Redesigning a minibinder against a DUF488 protein

The target is a DUF488 domain-containing protein from Microbacteriaceae.

Target sequence: MTTIHVKRIRDAADASDGTRILVNRLWPRGISKERAALTMWLKEITPSNELRKAYHGGELDADAFAAAYRGELEADDEARAEARVELRRLLAEHETVTLLFDAANTEFNHATVLREWILEGGLDATR

Starting minibinder: GPEGLGGGERIAWFRRHRRLKKRYHKLRIEAAIAAIIIAVLERRIRAARADPNATQEQIRDLQRRVRVNKRKLREKRAQIAEVVRQLRALD

Predicted starting complex, target first:
């Protein structure tokens, strides 16, 4: 069973991170590629710009954001489907995966929602 | 479909189809978000009605925001239906 961590990209990379996947729409300011030490940057697995705007604009609470993001993760558009294929491959090939994010709230953000969605079997239920 | 189209017409077909599919998915996202916002607002209205400290003006403001988002949702759904018709016309 693959262990899935979530971690701030700004925290130092560590060998215990295993396979490091950036799940951020934009490249984090001030982080070099060398320091990021990424296996993969999965832009298309992240929340839509529209969803981010609604959440940060105060129209959605955390539960509503999580529900909407889950719906987006299950969408059948080409880019999203390709990102799910890549994520599934990485989880199958590695014992430890760390989802890296750049968000102020470390206890709740899109990466924590993504992790929970994977653990609930959401990724395996999609194609 | 693109079967039977010449090279330039086939390229134009794929560009139009791709543009319409992107618009379809964007509209689906916007409609889903509007629907969820409505659900959030309706929960807030119910909570405000049970709260002795909430004012009628607060409740009316939430109700106005529900109406705005319901109109937005109807508009997005109509636009989705139109994009679906255009996609069918290409296939």
């Amino acid at each position: 069973m693959t262990t899935i961590h979530v971690k701030r990209i700004r925290d130092a990379a560590d060998a215990s991170d295993g396979t490091r996947i950036l799940v951020n729409r934009l490249w984090p300011r001030g982080i070099s590629k060398e320091r990021a030490a990424l296996t993969m940057w999965l832009k298309e697995i992240t929340p839509s710009n529209e969803l981010r705007k609604a959440y940060h604009g105060g129209e959605l609470d955390a539960d509503a954001f999580a529900a909407a993001y889950r719906g987006e993760l299950e969408a059948d558009d080409e880019a999203r489907a390709e990102a799910r294929v890549e994520l599934r491959r990485l989880l199958a090939e590695h014992e430890t995966v760390t989802l890296l994010f750049d968000a102020a709230n470390t206890e709740f953000n899109h990466a924590t929602v993504l992790r929970e969605w994977i653990l609930e079997g959401g990724l395996d239920a999609t194609r | 479909g693109p079967e039977g189209l010449g090279g330039g017409e086939r390229i134009a077909w794929f560009r139009r189809h791709r543009r319409l599919k992107k618009r379809y998915h964007k509209l689906r996202i916007e409609a889903a978000i509007a629907a969820i916002i409505i659900a959030v607002l309706e929960r807030r209205i119910r909570a405000a009605r049970a709260d002795p400290n909430a004012t009628q003006e607060q409740i009316r403001d939430l109700q106005r925001r529900v109406r705005v988002n319901k109109r937005k949702l109807r508009e997005k759904r109509a636009q989705i239906a139109e994009v679906v018709r255009q996609l069918r016309a290409l296939d």

Every structure and binding outcome here comes from computation, not from experiment.

The first step combines I29Q, I36V and I37H in the binder's first helix, where the isoleucines rest against target S48, A64 and A68, and E59, respectively. The prediction is that these mutations greatly weaken binding. The variant has no reliable placement on the target, perhaps because it gives up so much nonpolar surface. The starting design remains the incumbent, the best so far and the basis for the next step.

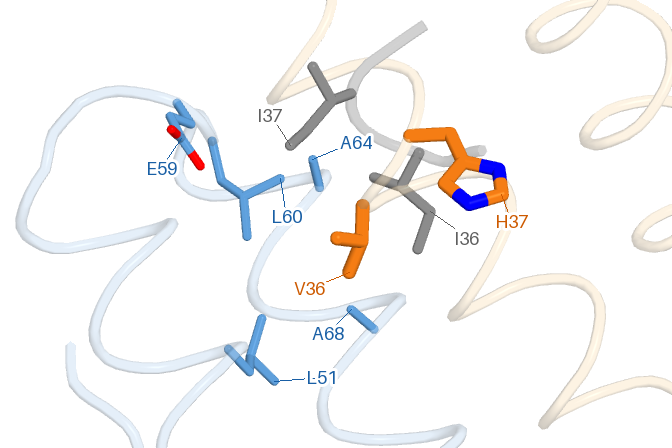
I36V and I37H near target E59, A64 and A68, with old side chains in gray, new ones in orange and target residues in blue. These views use one predicted model apiece and draw its polar contacts as dashes; the text counts only contacts that most of the models share.

Next come E30H and R44K. Binder E30 sits near the like-charged target E50, and R44 grazes target G58 and E59. The computed effect on binding is unfavorable. H30 and I29 now lie against target E50, but K44 has no lasting contact. Relieving the repulsion is apparently not enough in this pairing.

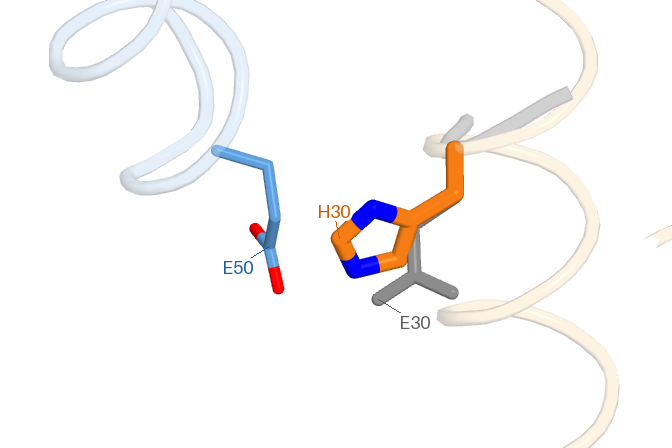
E30H beside target E50.

H25R and R44N replace the histidine lying against target D76 and D77 and the arginine near target G58 and E59. This variant is a far worse predicted binder than the incumbent, with no dependable pose. Arginine might seem to suit the aspartates, but its effect cannot be separated from that of R44N.

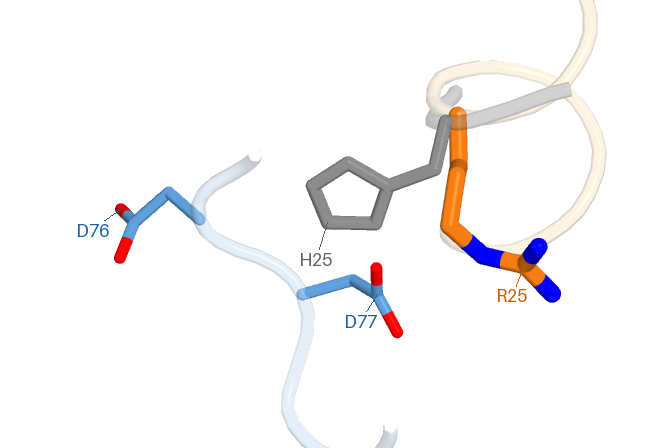
H25R beside target D76 and D77.

In the step with R18K and V40N, binder R18 has no regular partner and V40 brushes target E59 and A64. The pair is expected to weaken binding. K18 grazes target E78, N40 hydrogen-bonds to the backbone of target E59, and E30 presses against target E50. The new bond may not repay the cost of stripping water from asparagine.

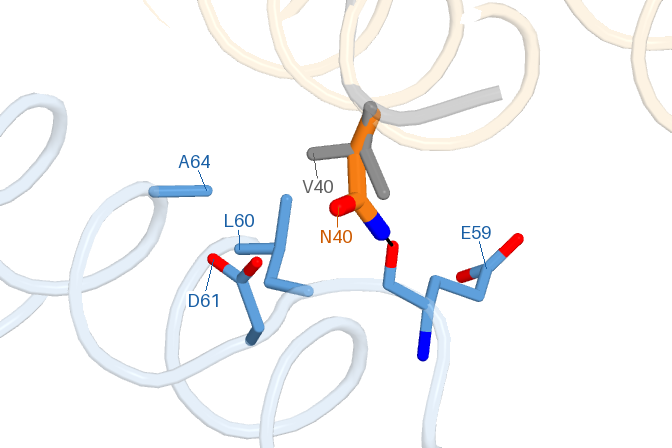
V40N near target E59, L60 and A64.

K26F and E30L change two residues facing target E50: the lysine that forms a salt bridge with it and the glutamate that shares its charge. The modelled effect is strongly unfavorable, and no convincing complex emerges. Losing the bridge or adding a bulky ring could outweigh the relief from repulsion.

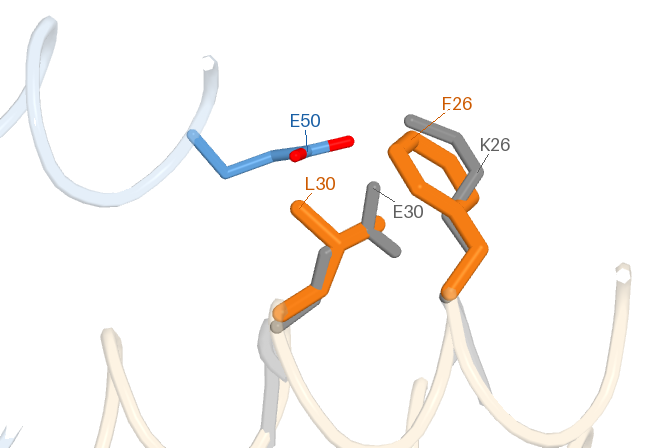
K26F and E30L near target E50, laid onto the earlier design's pose.

I29H, V40K and R44T alter the contact with target S48 and the light touches around target G58, E59 and A64. The variant is predicted to bind far worse than the incumbent. Its pose is uncertain, so contacts cannot tell us which mutation is responsible.

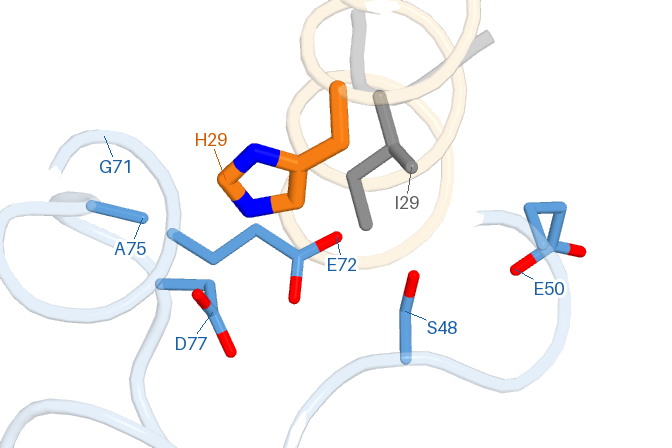
I29H near target S48, E50 and E72.

I29T and I36A shrink the isoleucines on target S48 and on target A64 and A68. The calculation suggests that they strengthen binding, and this variant becomes the incumbent. T29 lightly touches target S48, E50 and E72, while A36 skims target L60. V40 and I37 now pack against that leucine, and R44 hydrogen-bonds to the backbone of target G58. Smaller side chains may let the helix seat better, though neither mutation can be credited alone.

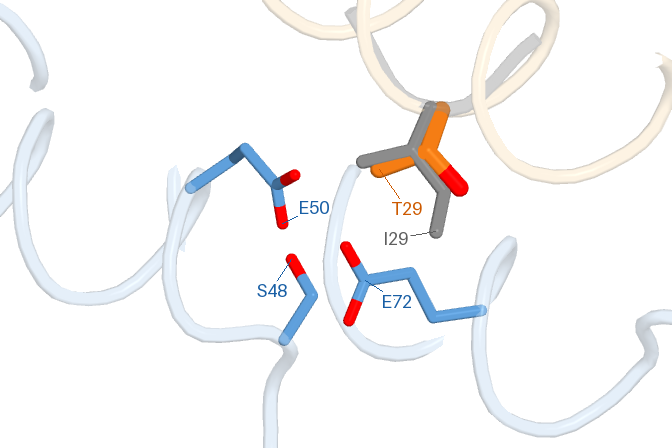
I29T near target S48, E50 and E72.

I33G and R44N remove the side chain covering target E50 and L51 and the arginine bonded to target G58. Their predicted effect is strongly unfavorable, leaving no trustworthy pose. Glycine offers no side chain for packing and tends to destabilize helices, while asparagine lacks arginine's reach.

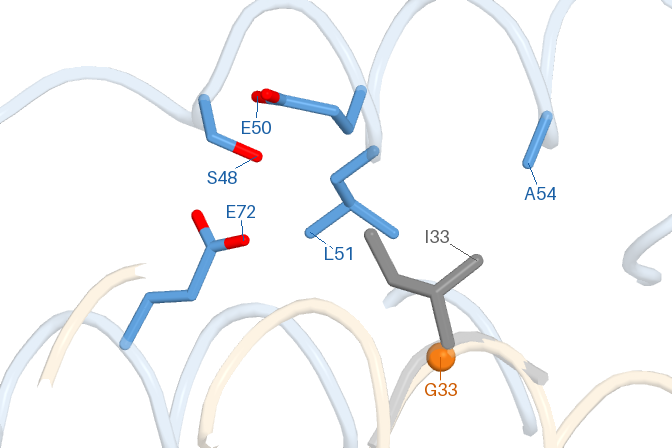
I33G near target E50 and L51, laid onto the earlier design's pose.

V40A and R44F act on the valine against target L60 and the arginine at target G58. The result is a much poorer predicted binder than the incumbent. A40 only skims target L60 and its neighbors, F44 lies on target D61, and A36 meets target A64. A ring against an aspartate is probably poor compensation for the lost packing and hydrogen bond.

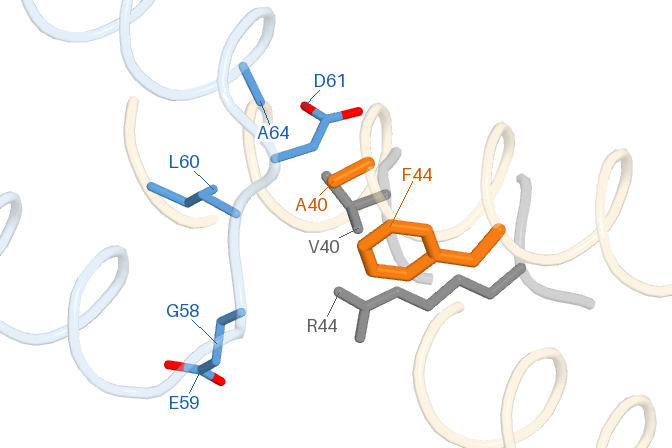
V40A and R44F near target G58, L60 and D61.

A36V and V40G enlarge the residue that skims target L60 and strip the one that packs against it. Binding is expected to weaken greatly. V36 reaches target A64 and A68, but G40 makes no stable contact. Binder K72 pairs with target E59 and E30 meets target E50, while H25 loses target D76 and R43 loses its salt bridge to target D61. Such scattered changes suggest that the helix has shifted.

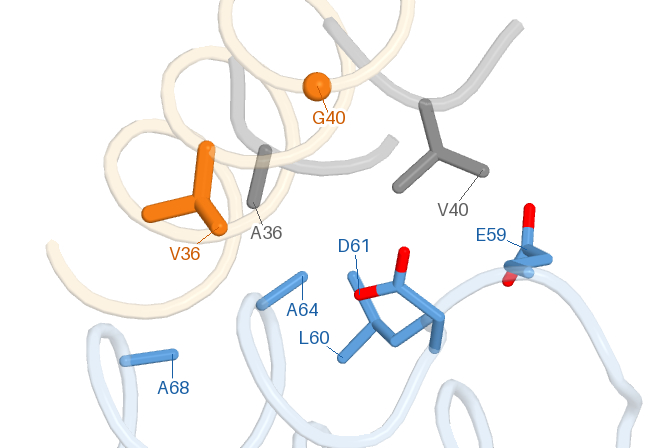
A36V and V40G near target L60, A64 and A68.

A36M, V40K and R44E change the alanine and valine at target L60 and the arginine at target G58. The computed effect is unfavorable. M36 covers target L60, A64 and A68, but K40 only grazes target G58 and E59, and E44 finds no partner on this acidic surface. Binder R18 and K21 engage target E78 and D76, while H25, I37 and R43 lose target D76, L60 and D61, respectively. The added bulk may displace the helix.

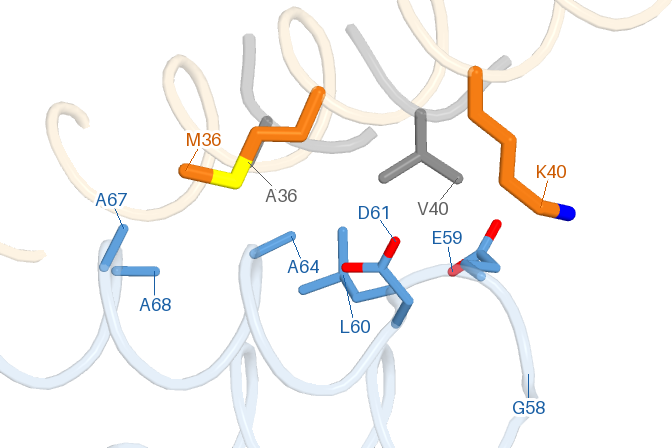
A36M and V40K near target E59, L60 and A64.

The next step brings R18L, A36I and R44M. In the incumbent, R18 forms a salt bridge with target E78, A36 skims target L60, and R44 bonds to target G58. The variant is modelled as a far worse binder, without a credible pose. Neither replacement for arginine can supply its polar interaction, and isoleucine restores bulk at 36.

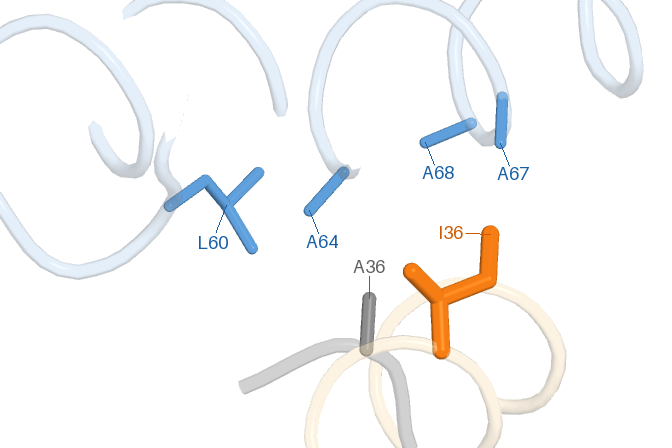
A36I near target L60, A64 and A68.

I37V and V40N both replace residues resting on target L60, with I37 also covering target E59. The prediction is weaker binding. V37 keeps both partners, while N40 again bonds to the backbone of target E59, at the expense of packing on L60. Nonpolar contact seems the better use of position 40, although the smaller V37 may share the blame.

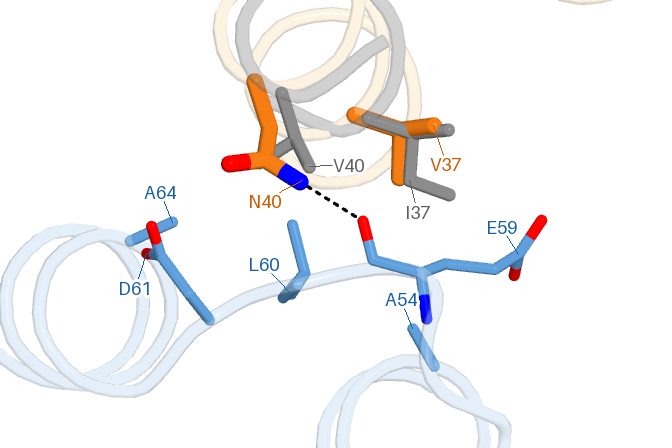
V40N and I37V near target E59 and L60.

I11E, E30I and I33V come together. Binder I11 has no steady partner, E30 is still near target E50, and I33 covers target E50 and L51. The modelled effect is favorable, and the variant becomes the incumbent. E11 also lacks a partner, I30 packs against target E50, and V33 keeps the isoleucine's contacts. Replacing repulsion with packing plausibly helps, but the other variants at 30 show that it guarantees nothing, and the other two mutations may matter.

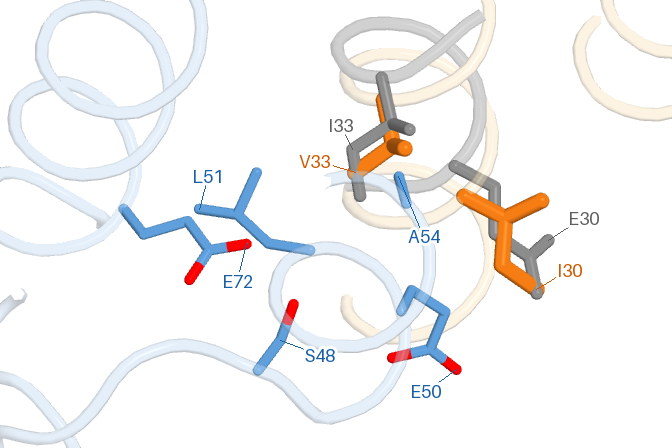
I33V and E30I near target E50 and L51.

I37N and R44Q replace the isoleucine on target E59 and L60 and the arginine at target G58. This variant is expected to bind much worse than the incumbent, and its placement is unresolved. Asparagine is likely a poor partner for leucine, and glutamine lacks arginine's charge and length.

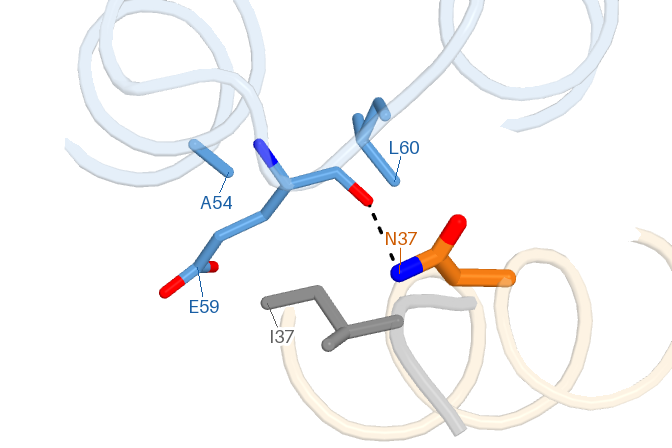
I37N near target E59 and L60.

T29V, I30L and R43Q alter the residues now packed against target E50 and the arginine paired with target D61. They are predicted to weaken binding. V29 and L30 stay on target E50, whereas Q43 has no persistent contact. The lost salt bridge is the likeliest cause, though subtler changes in fit may contribute.

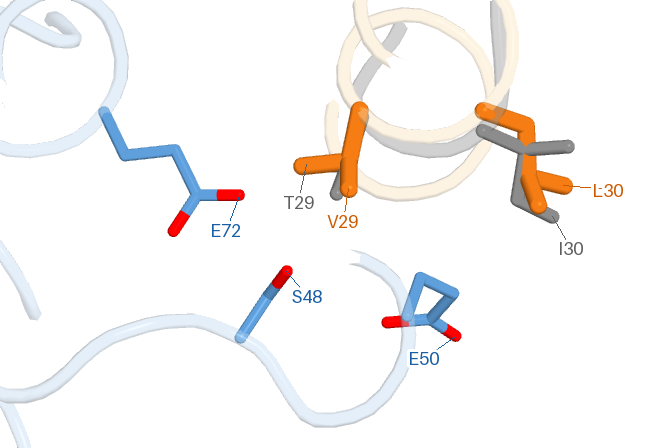
T29V and I30L near target E50.

V40K and R44Y revisit the contacts with target L60 and G58. The computed effect is strongly unfavorable. K40 bonds to the backbone of target G58 and E59, but Y44 finds no partner. Binder R18 and K21 engage target E78 and D76, while H25 leaves target D76, and T29 and V33 leave target E50. The new bonds seem to come with a poorer fit along the helix.

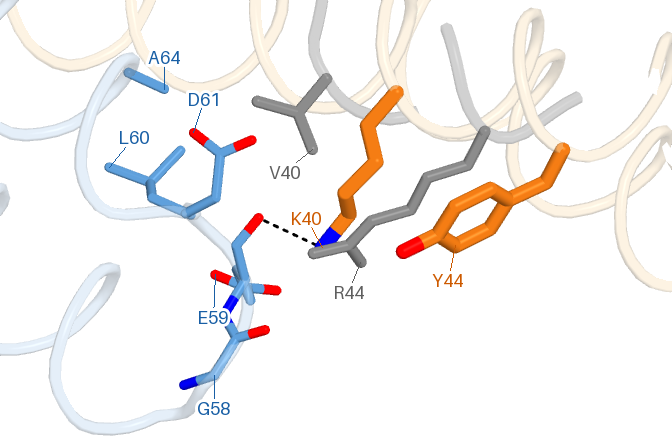
V40K and R44Y near target G58, E59 and L60.

K26A and V33T change a lysine that now only grazes target E50 and the valine on target E50 and L51. The variant is a far worse predicted binder than the incumbent. A26 has no lasting contact, T33 merely brushes target E50, L51 and A54, and T29 loses its packing on E50. Threonine resembles valine in shape, so its polarity may be the problem, along with the loss of positive charge at 26.

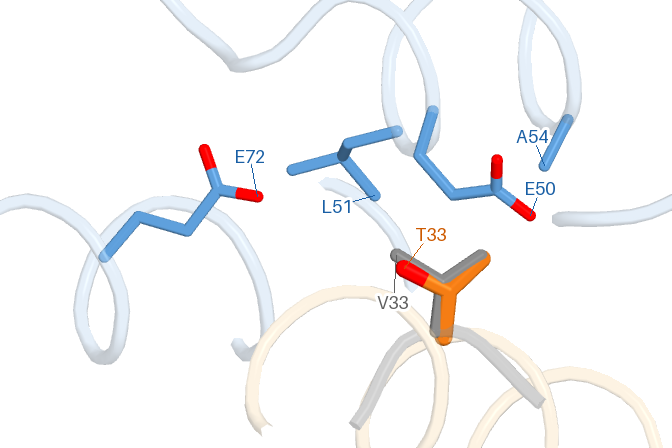
V33T near target E50, L51 and A54.

A36F and I37L replace the alanine near target L60 and the isoleucine on target E59 and L60. Binding is expected to weaken greatly, and no reliable pose is found. Phenylalanine may crowd the interface, and leucine's different branching may fit less well.

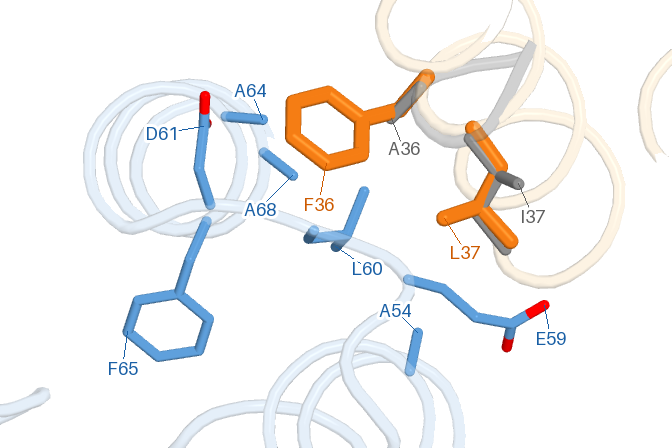
I37L and A36F near target E59, L60 and A64, laid onto the earlier design's pose.

The best design overall carries I29T and I36A together with I11E, E30I and I33V. It is predicted to bind far better than the start, with a confidently modelled interface.

Final sequence: GPEGLGGGEREAWFRRHRRLKKRYHKLRTIAAVAAAIIAVLERRIRAARADPNATQEQIRDLQRRVRVNKRKLREKRAQIAEVVRQLRALD

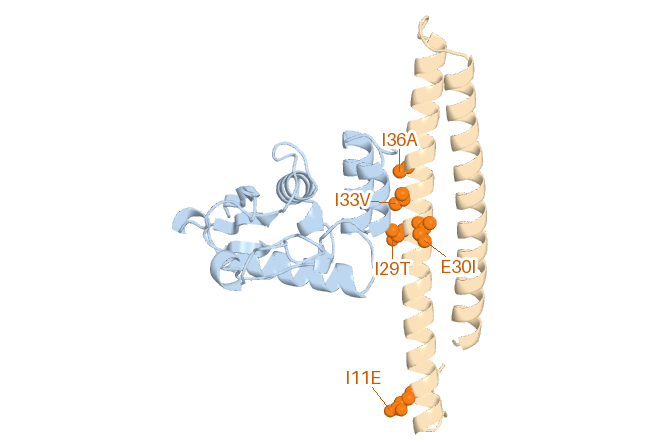
The final complex, with the target in pale blue, the binder in pale orange and side chains that differ from the start as orange spheres.

For this target, the predictions favor a helix with compact, mostly nonpolar side chains in the middle of its binding face: threonine at 29 and isoleucine at 30 against target E50, valine at 33 on target E50 and L51, isoleucine at 37 on target E59 and L60, and valine at 40 on target L60. Position 36 does best as alanine. Polar residues flank this patch, with H25 on target D76 and D77, R43 paired with target D61, and R44 bonded to the backbone of target G58.

The predictions disfavor bulk at 36, glycine or polar residues at 33 and 40, polar residues at 37, and replacing K26, R43 or R44. They also lean against an acid facing target E50. Since every step combines mutations, these preferences are inferences about which residues work well together.